# Reshaping a nanobody against a DUF5675 domain-containing protein

A leucine sits in a loop of the target, a DUF5675 domain-containing protein, just before the chain enters a strand. Nearby strands carry two isoleucines, a glutamate and an arginine, giving the site both greasy and charged side chains. The binder was a nanobody of 118 residues.

Target sequence: MLVKIEDGFYLNSQHIIAVRISKNITDGCFMVGVEYTPHNTQALGIYQKTFANKIEAEIYLQNLHQQISK

Starting nanobody: QVKLEESGGGLVQAGGSLRLSCAASGRSISNYLVGWFRQTPGKERELVAAISPRGGGTHYADSVKGRFTISRDNAKSTVYLQMNSLKPEDTAVYYCAARDAYTLEQYWGPGTQVTVSS

Computed backbone of the complex, before any changes:
Amino acid sequence: MLVKIEDGFYLNSQHIIAVRISKNITDGCFMVGVEYTPHNTQALGIYQKTFANKIEAEIYLQNLHQQISK
Amino acid sequence: QVKLEESGGGLVQAGGSLRLSCAASGRSISNYLVGWFRQTPGKERELVAAISPRGGGTHYADSVKGRFTISRDNAKSTVYLQMNSLKPEDTAVYYCAARDAYTLEQYWGPGTQVTVSS
């Protein structure tokens, strides 16, 4: 099942390792990280998206959860 | 700076077991995504298993599911790969890699040879 990470970037749900939300203590921004198995054999897959507030990060995370849970 | 060193490789008969260790020095890798890759001569390196920071998520290649288990001990800054029911096709150099979740920098170990005889 394809999960939309952002416009033009989809991952097979089987390749998603974890989705995490964190707060950068330096600037207070929120980050959602998607850890995945890459097609490329030279790197571990990490995609990051930064949000100014927790609500926007939680909405993004909730959307990913809904896609994965289908 | 993070330095990774693998250990636990060697020669084992088919059906046997080995436990690989990846020890990190320099910094704690508790917030790193850590993976084991393997490579045979003439083939592309492949991801075998990965474990998220703090152990919340794991992934395995289809070829090793049910036989290999990845785990981590963050107090010792060490990641393990328990390899059971080994087959000759598991023969490869096994590499540990760790990627910082913040900076996205990735570090590699020098690799350890695993050889499975029939």

Nothing here was measured in an experiment; all structures and effects on binding are computational predictions. Residues are numbered sequentially along each chain, not by an antibody scheme. Each round changed the best design so far and was compared with it.

## Round 1: P53->A/H59->F

Both changes lay in the nanobody's CDR2. The starting design had no reliable pose, so neither old residue had contacts to assign. The variant was expected to be a stronger binder and was carried forward.

The backbone of A53 hydrogen-bonded to target E35, and F59 rested against target I17 and T37. Replacing proline frees a backbone NH, while phenylalanine offers a nonpolar face to isoleucine. Either could have helped, but they were not tested separately.

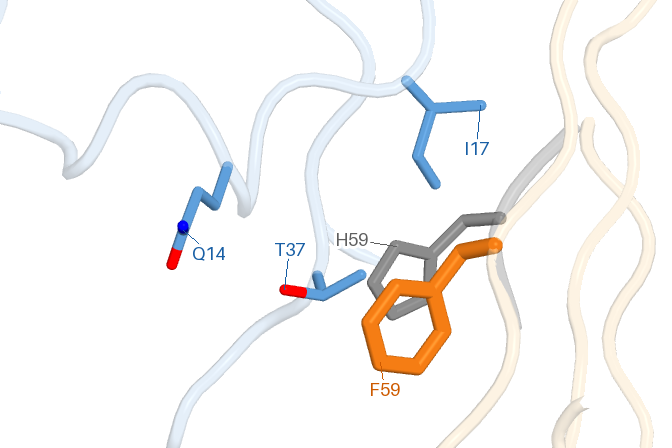
H59->F beside target Q14, I17 and T37, with the old side chain gray, the new one orange and target residues blue. Throughout, dashed lines are the polar contacts of just the one model drawn; some don't hold up in repeat predictions, and the text doesn't count them.

## Round 2: A98->I/L104->I

In CDR3, A98 only grazed target L44, whereas L104 packed against target I46 and Q48. This pair was expected to make a weaker binder and was dropped.

I98 gained no firmer hold, and I104 made no lasting contact. Nanobody F37 and E44 picked up target Q42, but F59 lost target I17, and hydrogen bonds from nanobody Y102 and Q106 disappeared. Isoleucine branches nearer the backbone than leucine, which may have spoiled the fit at 104.

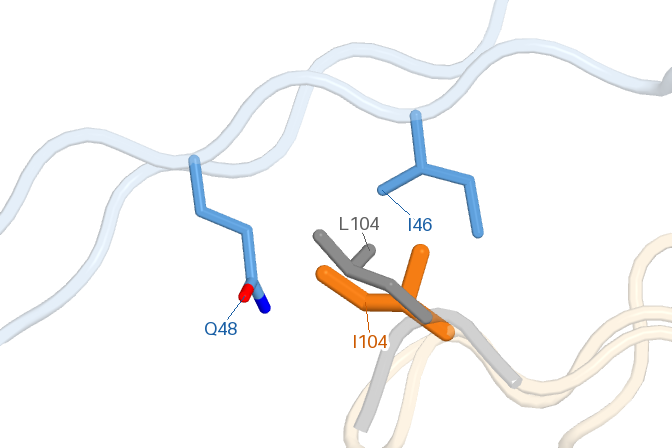
L104->I with target I46 and Q48.

## Round 3: L33->P

L33, in CDR1, lay against target E35, L44 and I46. With proline there, the nanobody was expected to bind more weakly, so leucine stayed.

P33 kept E35 and I46 but missed L44. Nanobody F59 also lost target I17, and Y102 and L104 lost target Q48. The short, rigid ring probably could not span the patch as leucine had.

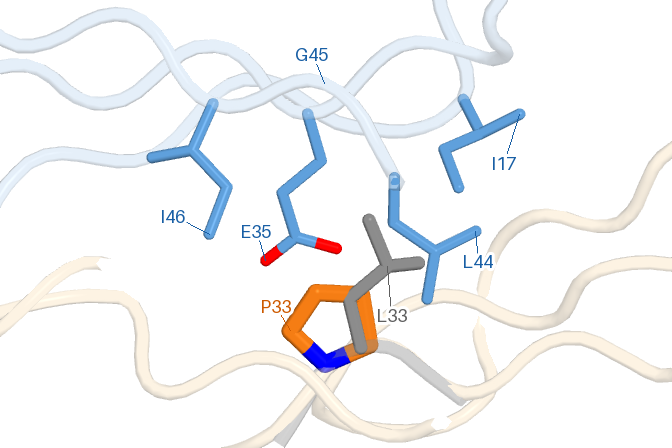
L33->P among target I17, E35, L44, G45 and I46.

## Round 4: G57->S/L104->W

G57 in CDR2 brushed target I17, and L104 leaned on target I46 and Q48. A far weaker binder was expected, and neither change was kept.

No dependable pose remained to explain why. Tryptophan may have been too large, or serine may have disturbed a loop conformation that needed glycine.

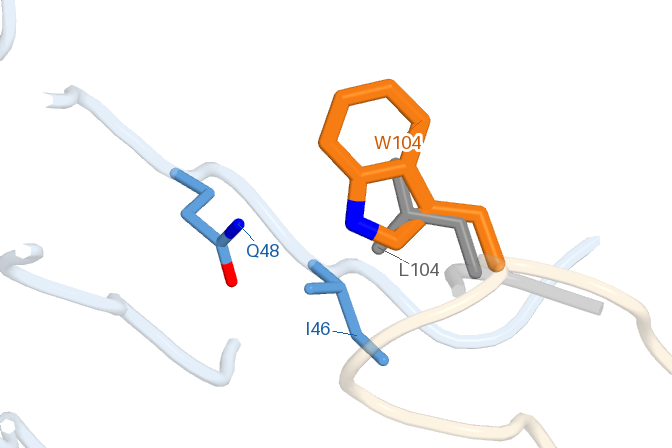
L104->W next to target I46 and Q48.

## Round 5: Q106->N

Q106 in CDR3 hydrogen-bonded to the backbone of target Q42 and L44 and packed against A43. The variant was expected to bind about equally well, and glutamine was retained.

Asparagine, one methylene shorter, held no steady contact, while nanobody F37 settled against target Q42 and A43. Either that packing compensated or the hydrogen bonds had contributed little.

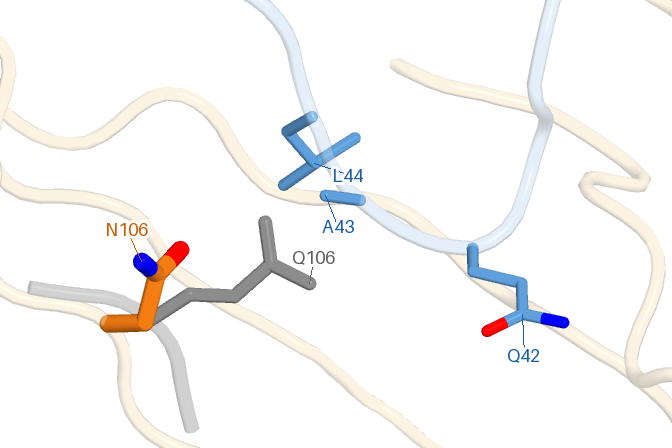
Q106->N near target Q42, A43 and L44.

## Round 6: A50->Y/L104->V

A50 in CDR2 made slight contact with target I17; L104 still met target I46 and Q48. The result was expected to be a weaker binder and was set aside.

The variant could not be placed with confidence, leaving the cause open. Tyrosine might have crowded the interface, and valine might have fallen short of I46.

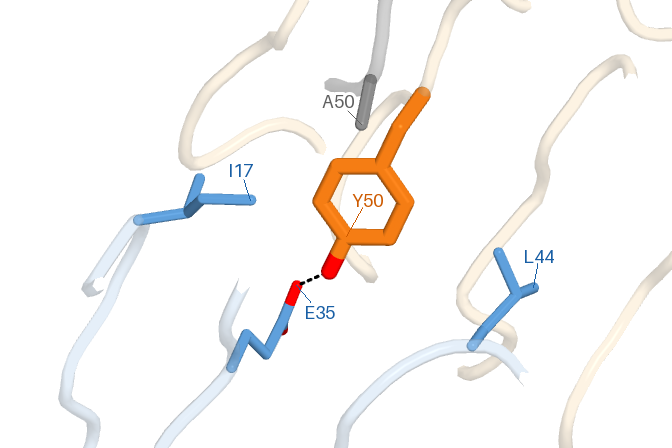
A50->Y with target I17, E35 and L44.

## Round 7: S52->R/R99->K

S52 in CDR2 skimmed target I17, A18 and E35. R99 in CDR3 packed against target L44 and I46 and hydrogen-bonded to the L44 backbone. Together the changes were expected to give a far weaker binder, and they were discarded.

Again there was no trustworthy pose. Lysine preserved the charge at 99, whereas arginine added both bulk and charge at 52, making that the likelier source of trouble.

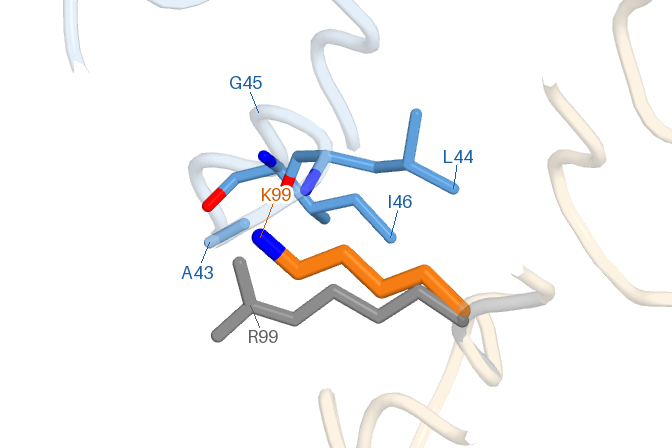
R99->K, with the variant laid onto the earlier design's pose, beside target A43, L44, G45 and I46.

## Round 8: S52->A/G56->D

S52 had only its glancing contacts with target I17, A18 and E35, and G56, also in CDR2, had no regular partner. This variant was expected to be a stronger binder and became the best design so far.

D56 formed a salt bridge with target R20, and nanobody R54 now packed against that arginine too. A52 stayed in light contact, adding R20, while nanobody Y102 and L104 let go of target Q48. The complementary charge was the most plausible gain, although alanine's share was not isolated.

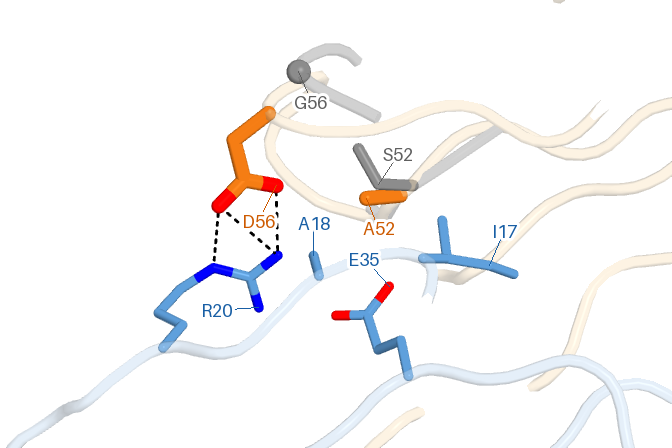
S52->A/G56->D with target I17, A18, R20 and E35.

## Round 9: G57->R/L104->T

G57 just reached target I17, and L104 now packed only against target I46. The nanobody was expected to bind far more weakly with these changes, which went no further.

The contacts did not explain this. R57 packed against target I17 and A18 and hydrogen-bonded to the I17 backbone, T104 kept I46, and nanobody Y102 regained target Q48. Losing glycine's flexibility, or shrinking a greasy side chain to a polar one, may have cost more than those contacts returned.

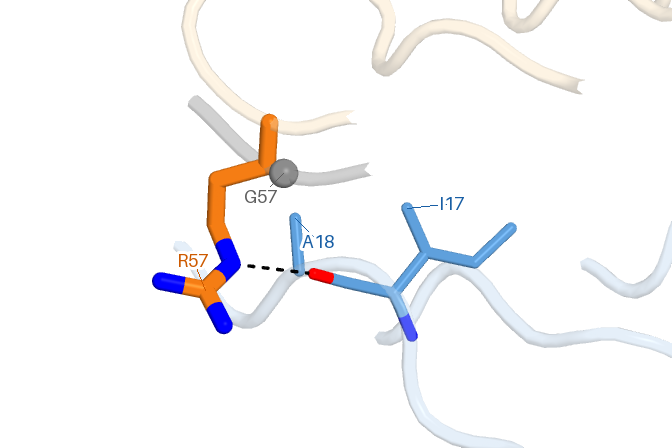
G57->R against target I17 and A18.

## Round 10: R99->K

R99 still lay across target L44 and I46, hydrogen-bonded to the L44 backbone. Lysine, introduced alone this time, was expected to make a stronger binder and was adopted.

K99 kept the packing without the hydrogen bond, and nanobody Q106 also lost its bond to target L44. In exchange, framework L47 packed against L44 and F59 reached target H15. The slimmer side chain may have let the hydrophobic surfaces settle together. This also pointed to S52->R as the problem in round 7, though the background differed.

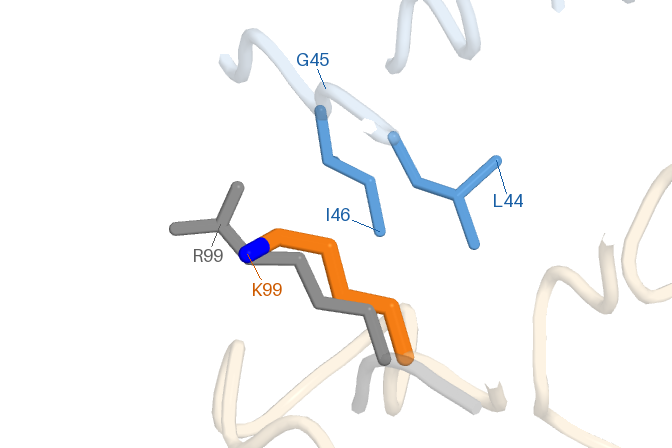
R99->K with target L44, G45 and I46.

## Round 11: V34->M/R54->Y

V34 in CDR1 hardly met target L44. R54 in CDR2 packed against target R20, putting like charges close together. A far weaker binder was expected from this combination, and it was rejected.

M34 remained marginal and Y54 still packed against R20, but the D56 salt bridge was gone. Nanobody L47 also left target L44, even as K99 and Q106 hydrogen-bonded to its backbone. Those two losses probably outweighed any relief from repulsion.

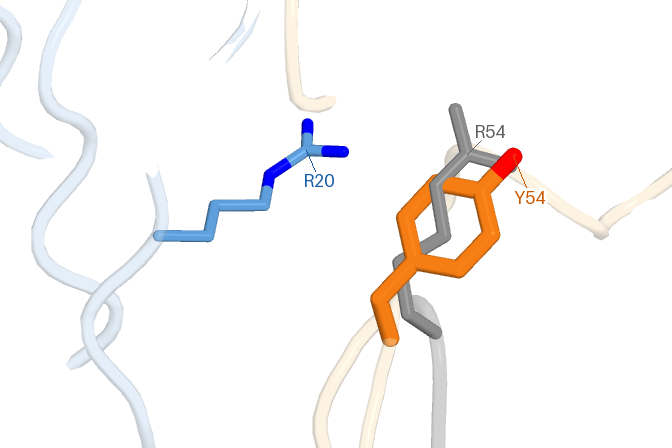
R54->Y beside target R20.

## Round 12: T58->F/A97->V

T58 in CDR2 grazed target I17, and A97 at the base of CDR3 grazed target L44. The enlarged pair was expected to be a far weaker binder and was not kept.

F58 gained nothing and V97 packed against L44, so the contacts offered no explanation. Strain within the nanobody was one possibility.

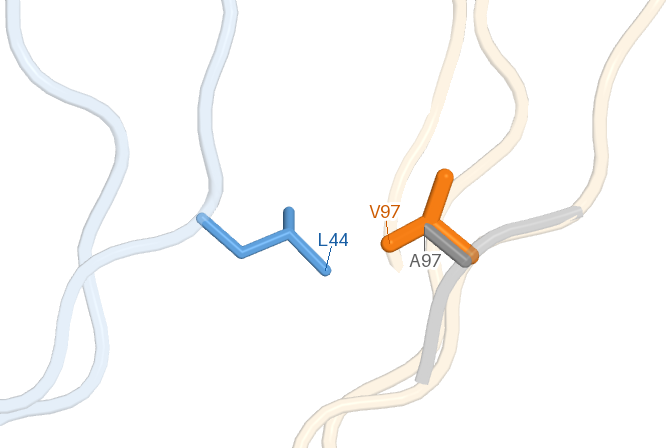
A97->V near target L44.

## Round 13: A52->Y/G57->A

A52 lightly touched target I17, A18, R20 and E35, with G57 at the edge of I17. Binding was expected to be far weaker, and the best design so far stood.

No convincing pose emerged. Like arginine before it, tyrosine may have been too big for position 52. Every variant replacing G57 had also fared poorly, though always alongside another change.

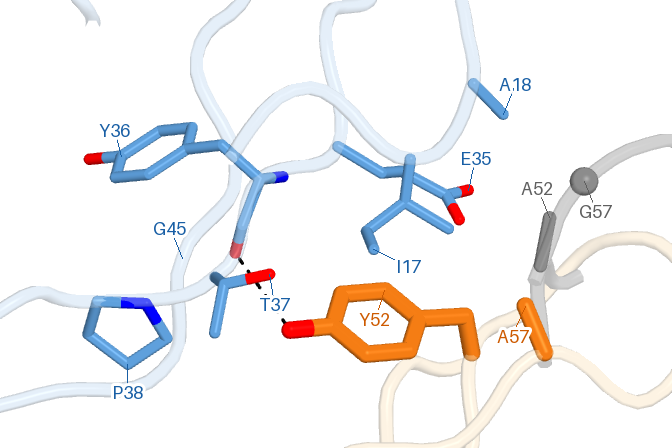
A52->Y/G57->A with target I17, A18, E35, Y36, T37, P38 and G45.

## Round 14: F59->Y

F59 packed against target H15, I17 and T37. Adding a hydroxyl was expected to yield a weaker binder, so phenylalanine remained.

Y59 held I17 and T37 but lost H15. The hydroxyl may have displaced the ring or been awkward to bury.

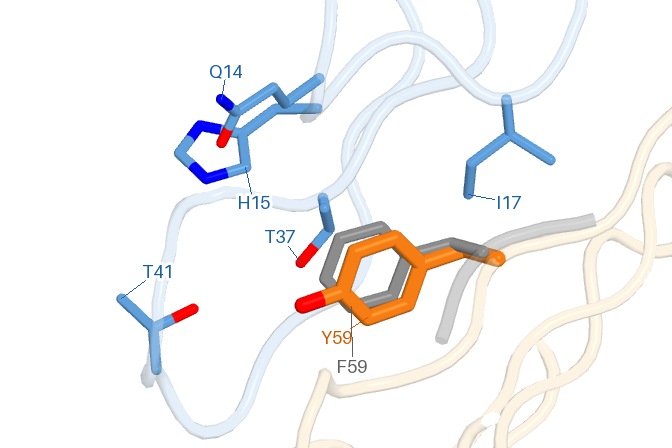
F59->Y among target Q14, H15, I17, T37 and T41.

## Round 15: A50->S/D56->S

A50 brushed target I17 and L44, while D56 paired with target R20. The double serine variant was expected to be a far weaker binder and was abandoned.

S56 had no stable partner, and S50 made only faint contacts. Nanobody L33 lost target I17 and L47 lost target L44, although K99 and Q106 bonded to the L44 backbone and L104 regained target Q48. As in round 11, losing the salt bridge and hydrophobic packing probably mattered more than gaining hydrogen bonds.

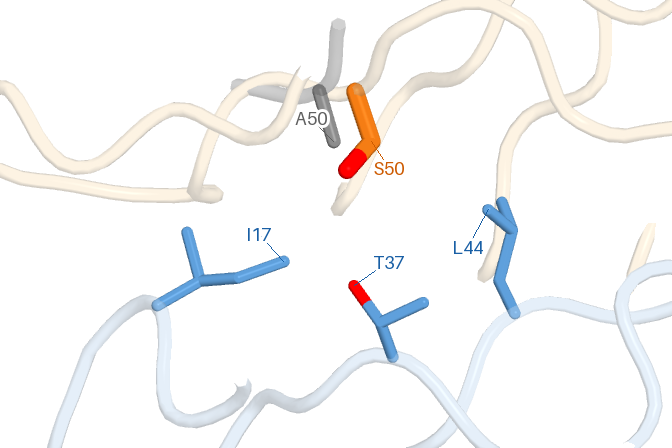
A50->S with target I17, T37 and L44.

## Round 16: F59->L

F59 again began against target H15, I17 and T37. With leucine, a weaker binder was expected, and the change was left out.

L59 kept H15 and I17 but not T37. Nanobody A50 moved against target I17, while L47 slipped off target L44. Taken with tyrosine, this suggested that the pocket preferred a broad, flat, wholly nonpolar ring.

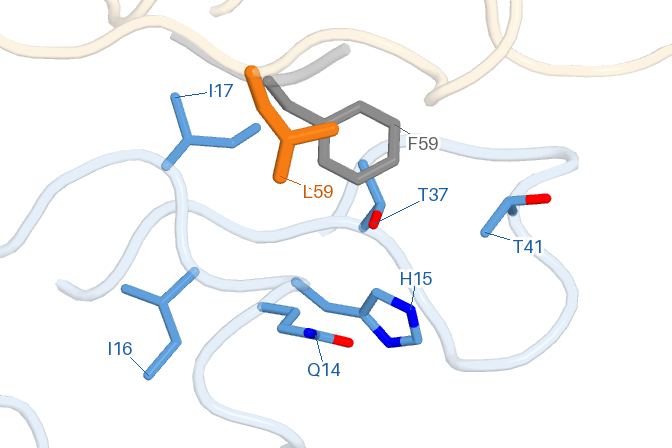
F59->L among target Q14, H15, I16, I17, T37 and T41.

## The final design and what the target wants

The best design overall came from round 10 and carried S52->A/P53->A/G56->D/H59->F/R99->K. It was expected to be a far stronger binder than the start, with a confidently predicted interface.

Final nanobody: QVKLEESGGGLVQAGGSLRLSCAASGRSISNYLVGWFRQTPGKERELVAAIAARGDGTFYADSVKGRFTISRDNAKSTVYLQMNSLKPEDTAVYYCAAKDAYTLEQYWGPGTQVTVSS

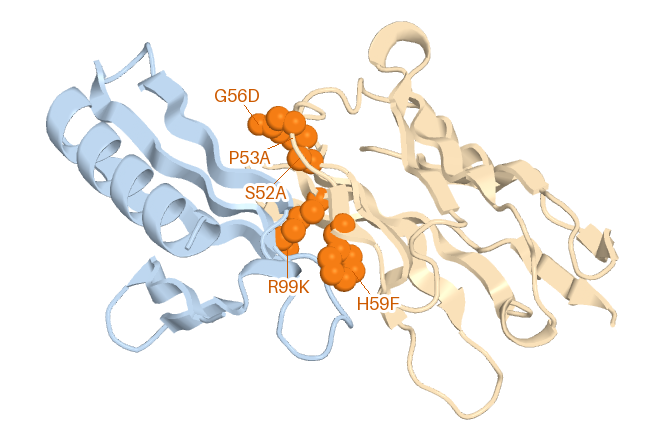
The whole final complex, with the target pale blue, the binder pale orange and side chains that differ from the start as orange spheres.

The predictions favored hydrophobic cover for target I17, L44 and I46. Nanobody L33 touched all three, L104 met I46, and K99 lay across L44 and I46, doing better than arginine. Framework F37 and L47 closed around L44, and phenylalanine at 59 bridged target H15, I17 and T37.

Among polar contacts, they favored an acidic residue at 56 facing target R20. Backbone hydrogen bonds linked nanobody A53, L47 and A101 to target E35, T41 and Q48, respectively, and nanobody E44 bonded to target Q42. Hydrogen bonds to the target's L44 backbone appeared dispensable.

The predictions argued against proline at 33 and tyrosine or leucine at 59. Less firmly, because those changes came in pairs, they discouraged bulk at 50 or 52 and any replacement of G57, D56 or L104.